Substitutions in a minibinder against citrate/2-methylcitrate synthase

The target was a citrate/2-methylcitrate synthase from Gammaproteobacteria, possibly a single domain of it.

Target sequence: CYILLNGEKLIQEQYDEFKTTVTRHTMIYEQITRLFHAFRRDSHPMAVMCGITGALAAFYHDSLDVNNPRHREIAAFRLLSKMPTLAAMCYKYSIGQPFVYPRNDLSYAGNFLNMMFST

Starting binder sequence: GLSGISEEELLELRDRAVRRARRGVREIEDEAADDDDDDDDPDRFLARLTTALTSSFQPIFDALFN

The predicted pose of the binder on its target:
Amino acid sequence: CYILLNGEKLIQEQYDEFKTTVTRHTMIYEQITRLFHAFRRDSHPMAVMCGITGALAAFYHDSLDVNNPRHREIAAFRLLSKMPTLAAMCYKYSIGQPFVYPRNDLSYAGNFLNMMFST
Amino acid sequence: GLSGISEEELLELRDRAVRRARRGVREIEDEAADDDDDDDDPDRFLARLTTALTSSFQPIFDALFN
Repeated sequence: CYILLNGEKLIQEQYDEFKTTVTRHTMIYEQITRLFHAFRRDSHPMAVMCGITGALAAFYHDSLDVNNPRHREIAAFRLLSKMPTLAAMCYKYSIGQPFVYPRNDLSYAGNFLNMMFST
Repeated sequence: GLSGISEEELLELRDRAVRRARRGVREIEDEAADDDDDDDDPDRFLARLTTALTSSFQPIFDALFN
């Protein structure tokens, strides 16, 4: 019965929510790539970096209550954790090379280098 | 391209950028605690955060585009 939420059903609901969050995160990455393409390739890289960072900050504002100091801190550190990825994407965009998808089997440093150097 | 910069130099610049950005985030949070009237505005918080994070990564771009 649906009222009787056993461990397997609760785990399945939590897994479905996690899977939806992961899919939403993947869609955010693809949205970020589309945002980059709104900029001219000859745009100043720091201006592009600032624009993309601001767009992500706005996305977190819509997803979290930024009037809550604890939520603001969480959003700030989540955005901070993505900054090396954004820098690598900004570099790739400015030199006309395709974006490199992050890999789950690489460390943060490994992903940064792979996203910067891979073709 | 990446002429003239090693992977080790780039990783060091990344690490410095992240540390500078983390410090900037903490300063924004500390200033919000000390000056509540203006720092409760979410648009000002987001603008300050965006600036601090972006500027912390300037040295990486200076090295890449020299």

All structures and binding outcomes described here were predicted by a model, not measured.

Step 1 introduced E29L and L46R into the starting binder, and the pair was predicted to be beneficial. In the binder's first helix, E29 had only grazed target R72 and E73, whereas leucine rested against both and reached F77. In the second helix, R46 kept the leucine's contact with target A57, added A58 and formed a hydrogen bond to H61. Arginine may suit this spot because its long stem can lie over alanines while its tip meets a polar partner. Neither substitution could be credited alone, and both were carried forward as the parent sequence.

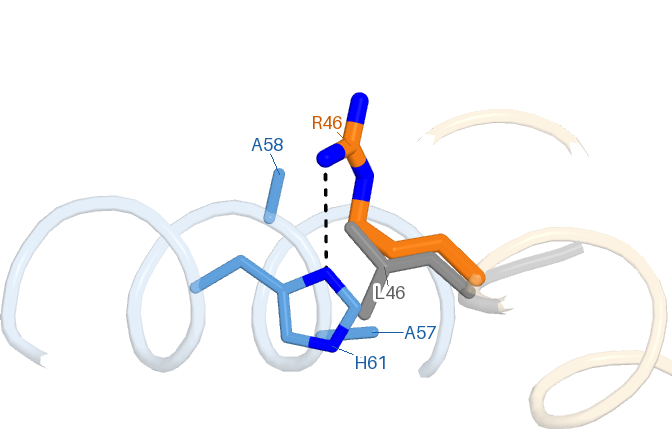
L46R beside target A57, A58 and H61, with the old side chain in gray, the new one in orange and target residues in blue. These views use one predicted model apiece and draw its polar contacts as dashes; the text goes by what most predictions agree on, which may be fewer bonds.

Step 2 made L2P, R14L and F65L, and predicted binding was stronger again. Each new residue kept its predecessor's partners: target F117 for P2 in the opening loop, P84, Y108 and F112 for L14 in the first helix, and P45 and Y91 for L65 at the end of the second. The contacts therefore did not explain the gain. One possibility is that leucine spared the largely nonpolar patch around position 14 the cost of covering a charge. All three joined the parent sequence.

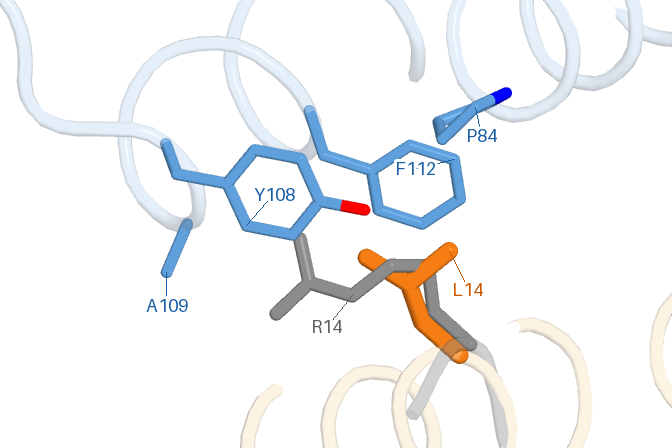
R14L with target P84, Y108, A109 and F112.

Step 3, L14H with R46I, was predicted to weaken binding. H14 retained the leucine's partners and added target A109, but put a polar ring on that nonpolar patch. I46 still touched target H61, though it could not form the hydrogen bond and no longer reached A57 or A58. Either change could have been responsible, and neither was kept.

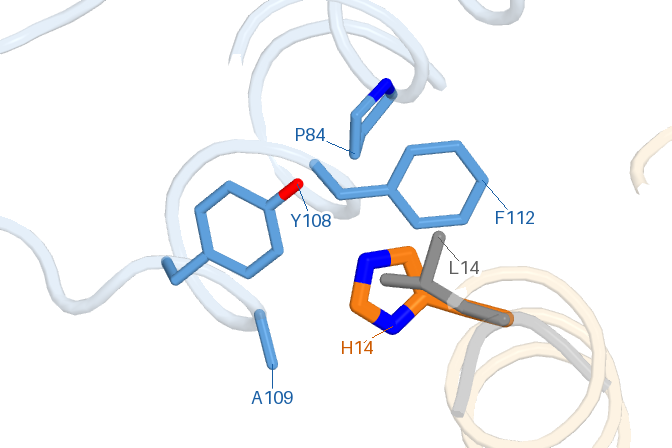
L14H with target P84, Y108, A109 and F112.

Step 4 combined D41A and T54A, with a neutral predicted effect. Position 41, in the loop between the binder's helices, had no stable target contact as either residue. A54 sat against target M49 and C50 just as threonine had, suggesting that the hydroxyl was dispensable. Binder D36 gained a salt bridge to target R72 without evident benefit, and the parent sequence stayed as it was.

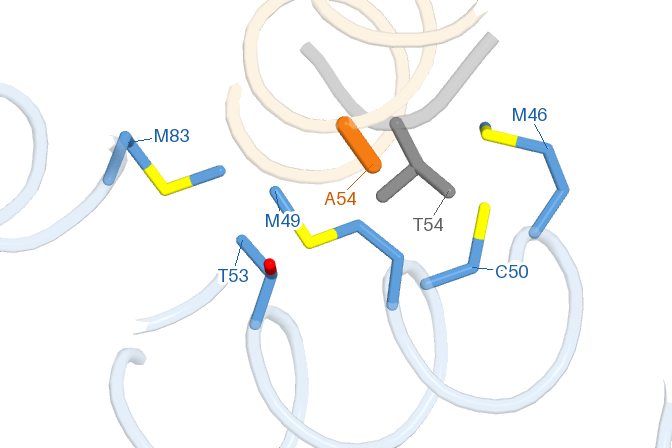
T54A with target M46, M49, C50, T53 and M83.

Step 5 brought in E7L, L53M and F61Y, which were predicted to be strongly deleterious. L7 touched target L113 as glutamate had. In the second helix, M53 kept target L79, L80 and M83 but lost T53. Y61 occupied the phenylalanine's pocket of target P45, M46, M49, A87, C90 and Y91, adding a hydrogen bond to the backbone of A87. The hydroxyl may have crowded this nonpolar pocket, though its effect was not isolated. The first helix also appeared to shift, with binder L14 leaving target P84 and binder V25 and R26 leaving F77. The set was discarded.

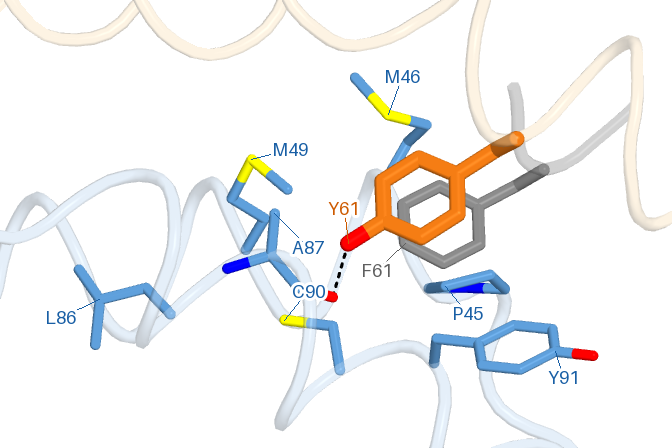
F61Y among target P45, M46, M49, L86, A87, C90 and Y91.

Step 6 made L10Y, L14E and L53A, leaving the design less likely to bind, by the model. Y10 kept target F117 but lost F112 and M116. E14 held only target F112, giving up P84 and Y108, as might be expected of a charge on a nonpolar surface. A53 was apparently too short to reach target T53 and L80. Binder V25 and R26 again came away from target F77. With packing reduced at every substituted site, no single cause stood out, and the parent sequence was retained.

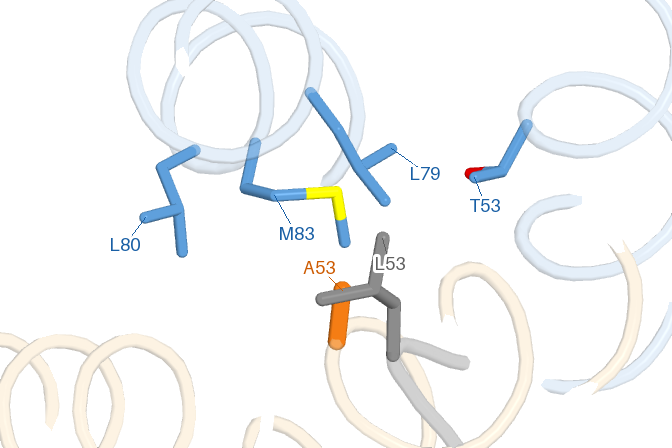
L53A with target T53, L79, L80 and M83.

Step 7 tried V18I, R26D and D41A, and predicted binding was essentially unchanged. In the first helix, the larger I18 turned a marginal contact with target P84 into a firm one, while binder F57 lost that same partner. D26 gave up the arginine's salt bridge to target E73 and most of its contact with F77, and A41 remained off the interface. The hydrogen bond from binder R46 to target H61 also disappeared, so neither polar link seemed essential. Nothing was carried forward.

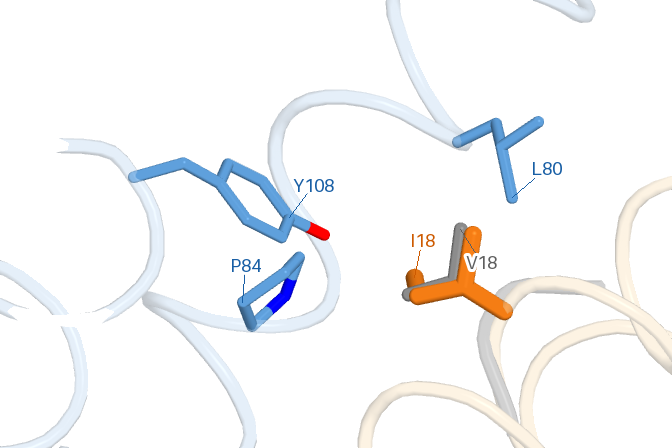
V18I with target L80, P84 and Y108.

Step 8 paired A33W with P42V and was predicted to be neutral. Tryptophan, near the end of the first helix, lay against target R72, which alanine had only brushed. V42, at the start of the second helix, kept target V66 but lost H61. These peripheral changes either mattered little or offset each other, and they were not adopted.

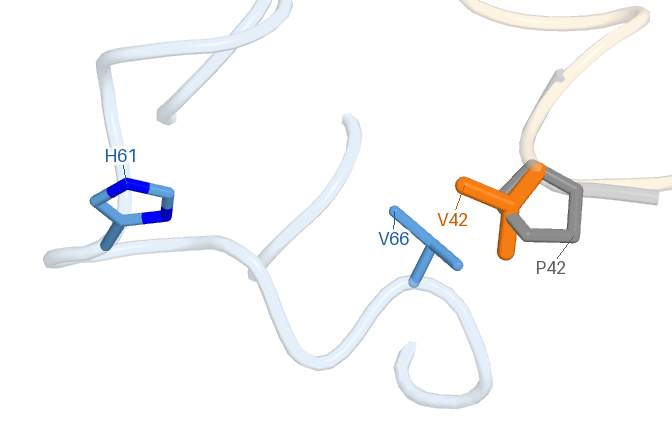
P42V with target H61 and V66.

In step 9, S3G, V18I and T54A left predicted binding about the same. Position 3 in the opening loop had no lasting target contact before or after, and A54 retained target M49 and C50. I18 again gained target P84 as binder F57 lost it, which looked like an exchange with no net gain. The parent sequence stood.

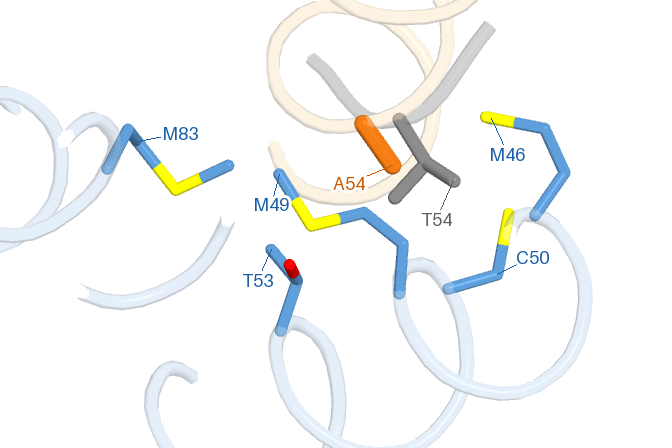
T54A shown against target M46, M49, C50, T53 and M83.

Step 10 made A33E, P42A and T54A, also predicted to be neutral and not kept. E33 only skimmed target P69 and R72, forming no salt bridge despite the opposite charge nearby. A42 held target V66 and lost H61, as valine had, and A54 preserved the threonine's contacts.

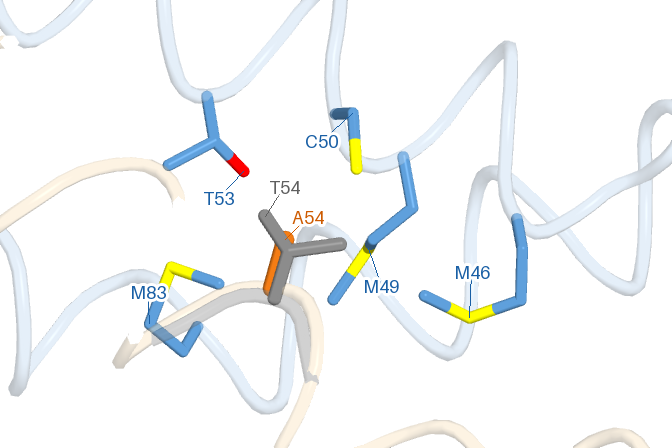
T54A beside target M46, M49, C50, T53 and M83.

Step 11 applied just A33E and T54A, with no appreciable change in predicted binding. E33 was again marginal, and A54 again met target M49 and C50. Comparison with step 10 suggested that P42A, and the H61 contact it removed, mattered little. The parent sequence was unchanged.

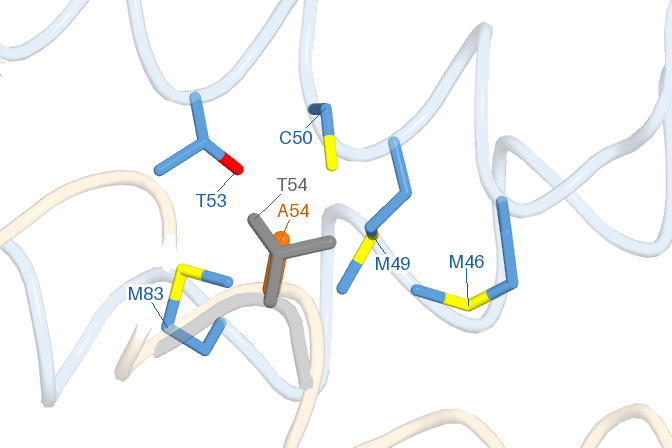
T54A and the neighboring target residues M46, M49, C50, T53 and M83.

Step 12 combined E12R, V18I and R26D, and the design was about as likely to bind, by the model. The charge reversal at position 12 fell on a first-helix site that did not engage the target. I18 reached target F18 and P84, with binder F57 once more losing P84. D26 again lacked the salt bridge to target E73, further suggesting that it was expendable. None of these was retained.

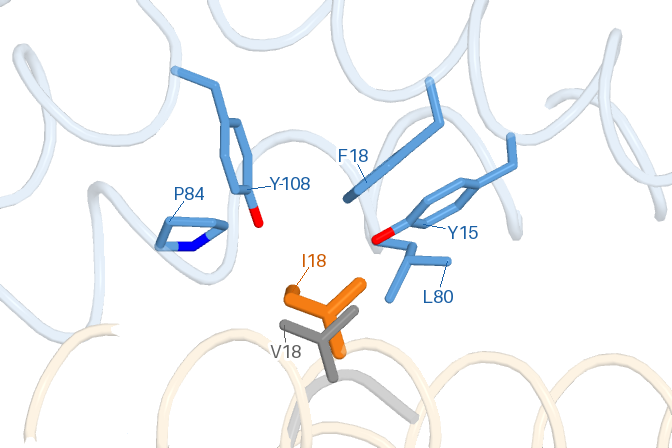
V18I with target Y15, F18, L80, P84 and Y108.

Step 13, V18I with D38E, was predicted to be neutral and was set aside. Loop position 38 made no consistent target contact with either acid, so this was nearly a test of isoleucine alone. Target P84 again passed from binder F57 to I18, supporting the reading that the extra bulk merely redistributed packing.

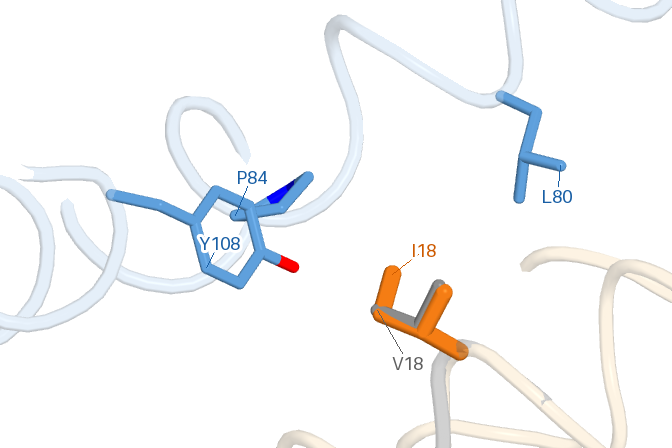
V18I beside target L80, P84 and Y108.

Step 14 introduced P42K and L53V, and predicted binding was weaker. K42 kept target V66 and traded H61 for a hydrogen bond to N67. The shorter, branched V53 retained target T53, L79 and M83 but lost L80. Binder V25 moved from target F77 to L80, while binder R26 lost F77 and binder F57 lost P84. Since position 42 had tolerated other residues, L53V was the likelier cause, although lysine was not tested separately. Both were dropped.

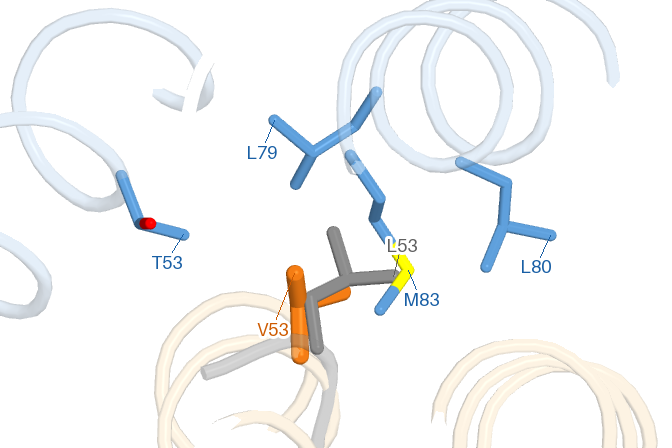
L53V with target T53, L79, L80 and M83.

Step 15 made D40T and L65Q, together predicted to be neutral. In the connecting loop, D40 had grazed target N67, whereas threonine formed a hydrogen bond to R72. Q65 lost the leucine's hold on target P45 and Y91, and binder R46 lost its hydrogen bond to H61. Either the new bond compensated or those contacts contributed little. The parent sequence remained in place.

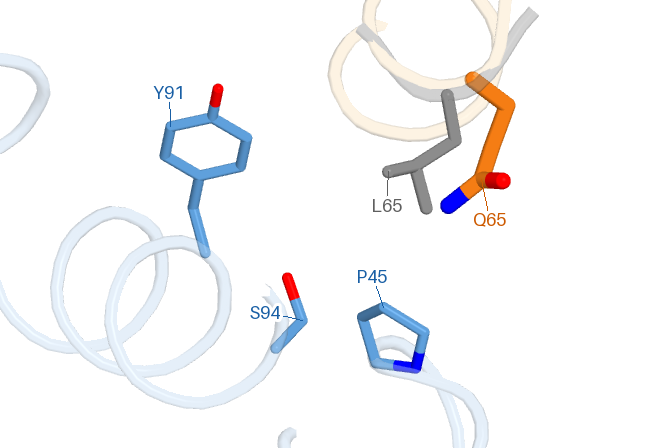
L65Q with target P45, Y91 and S94.

In step 16, P42S and L65F neither strengthened nor weakened predicted binding, and were not kept. S42 made only glancing contact with target H61 and V66, where proline had sat firmly. The restored F65 added target S94 to P45 and Y91, while binder F61 lost Y91. This suggested that the gain in step 2 owed little to F65L.

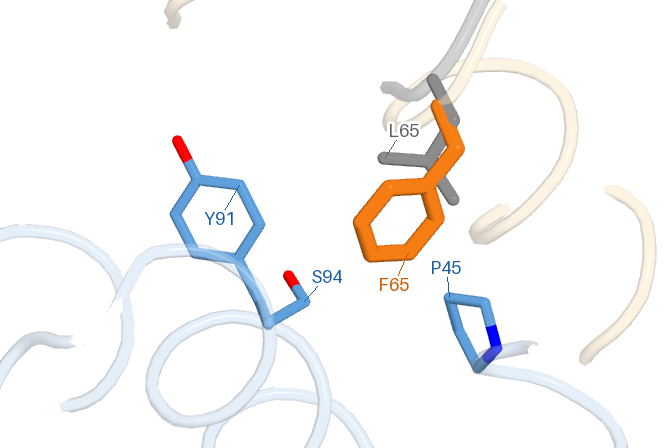
L65F with target P45, Y91 and S94.

Step 17 paired A33Y with L64V, a neutral change by the model's prediction. Y33 leaned on target P69 in place of alanine's slight contact with R72. V64, near the end of the second helix, still met target Y91 and M116, so a smaller nonpolar residue appeared sufficient there. Neither was adopted.

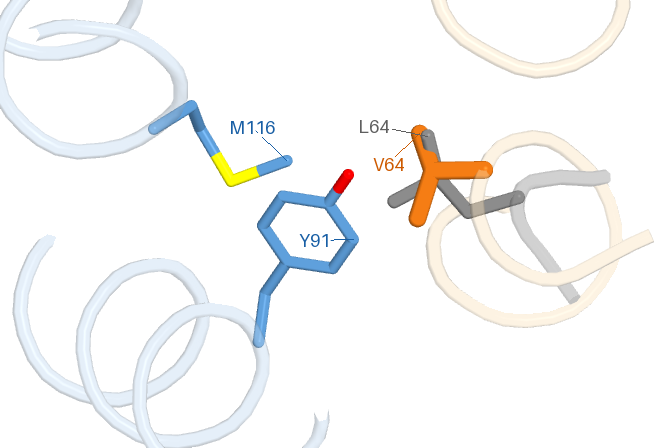
L64V with target Y91 and M116.

The best design overall was the one from step 2, carrying L2P, R14L, E29L, L46R and F65L. It was predicted to bind much more strongly than the starting binder, with a confidently modelled interface.

Final binder sequence: GPSGISEEELLELLDRAVRRARRGVREILDEAADDDDDDDDPDRFRARLTTALTSSFQPIFDALLN

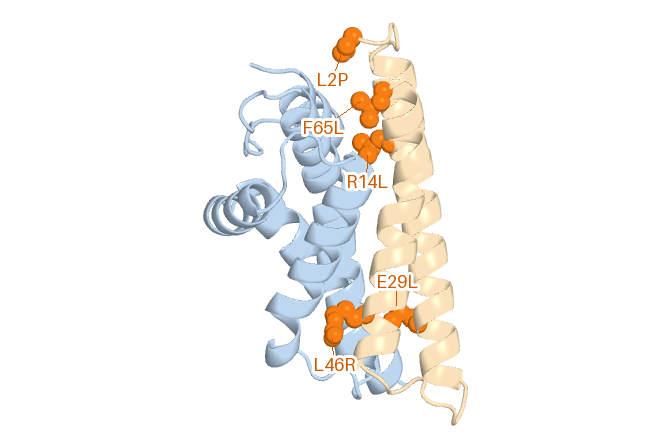
The whole final complex, with the target in pale blue, the binder in pale orange and side chains that differ from the start as orange spheres.

The predictions favored two helices presenting a mostly nonpolar face to this target. On the second helix, they favored leucine at 53 against target T53, L79, L80 and M83, and phenylalanine at 61 in the pocket around A87 and C90. Binder L49 and F57 also lay in this core but were never varied. Arginine was preferred at 46, over target A57, A58 and H61, although its hydrogen bond seemed optional. On the first helix, leucine was favored at 10 against target F112, M116 and F117, at 14 against P84, Y108 and F112, and at 29 across R72 and E73. All these preferences were inferred from combined substitutions.

The predictions argued most consistently against replacing L53: methionine, alanine and valine each appeared in a design with weaker predicted binding, always with binder V25 and R26 parted from target F77. They also cautioned against polar or charged residues at 14, tyrosine at 10 or 61, and isoleucine at 46. The substitutions tried at binder positions 3, 12, 18, 26, 33, 38, 40, 41, 54, 64 and 65, and most of those at 42, appeared tolerated, but added bulk or new polar contacts at the edges brought no predicted gain.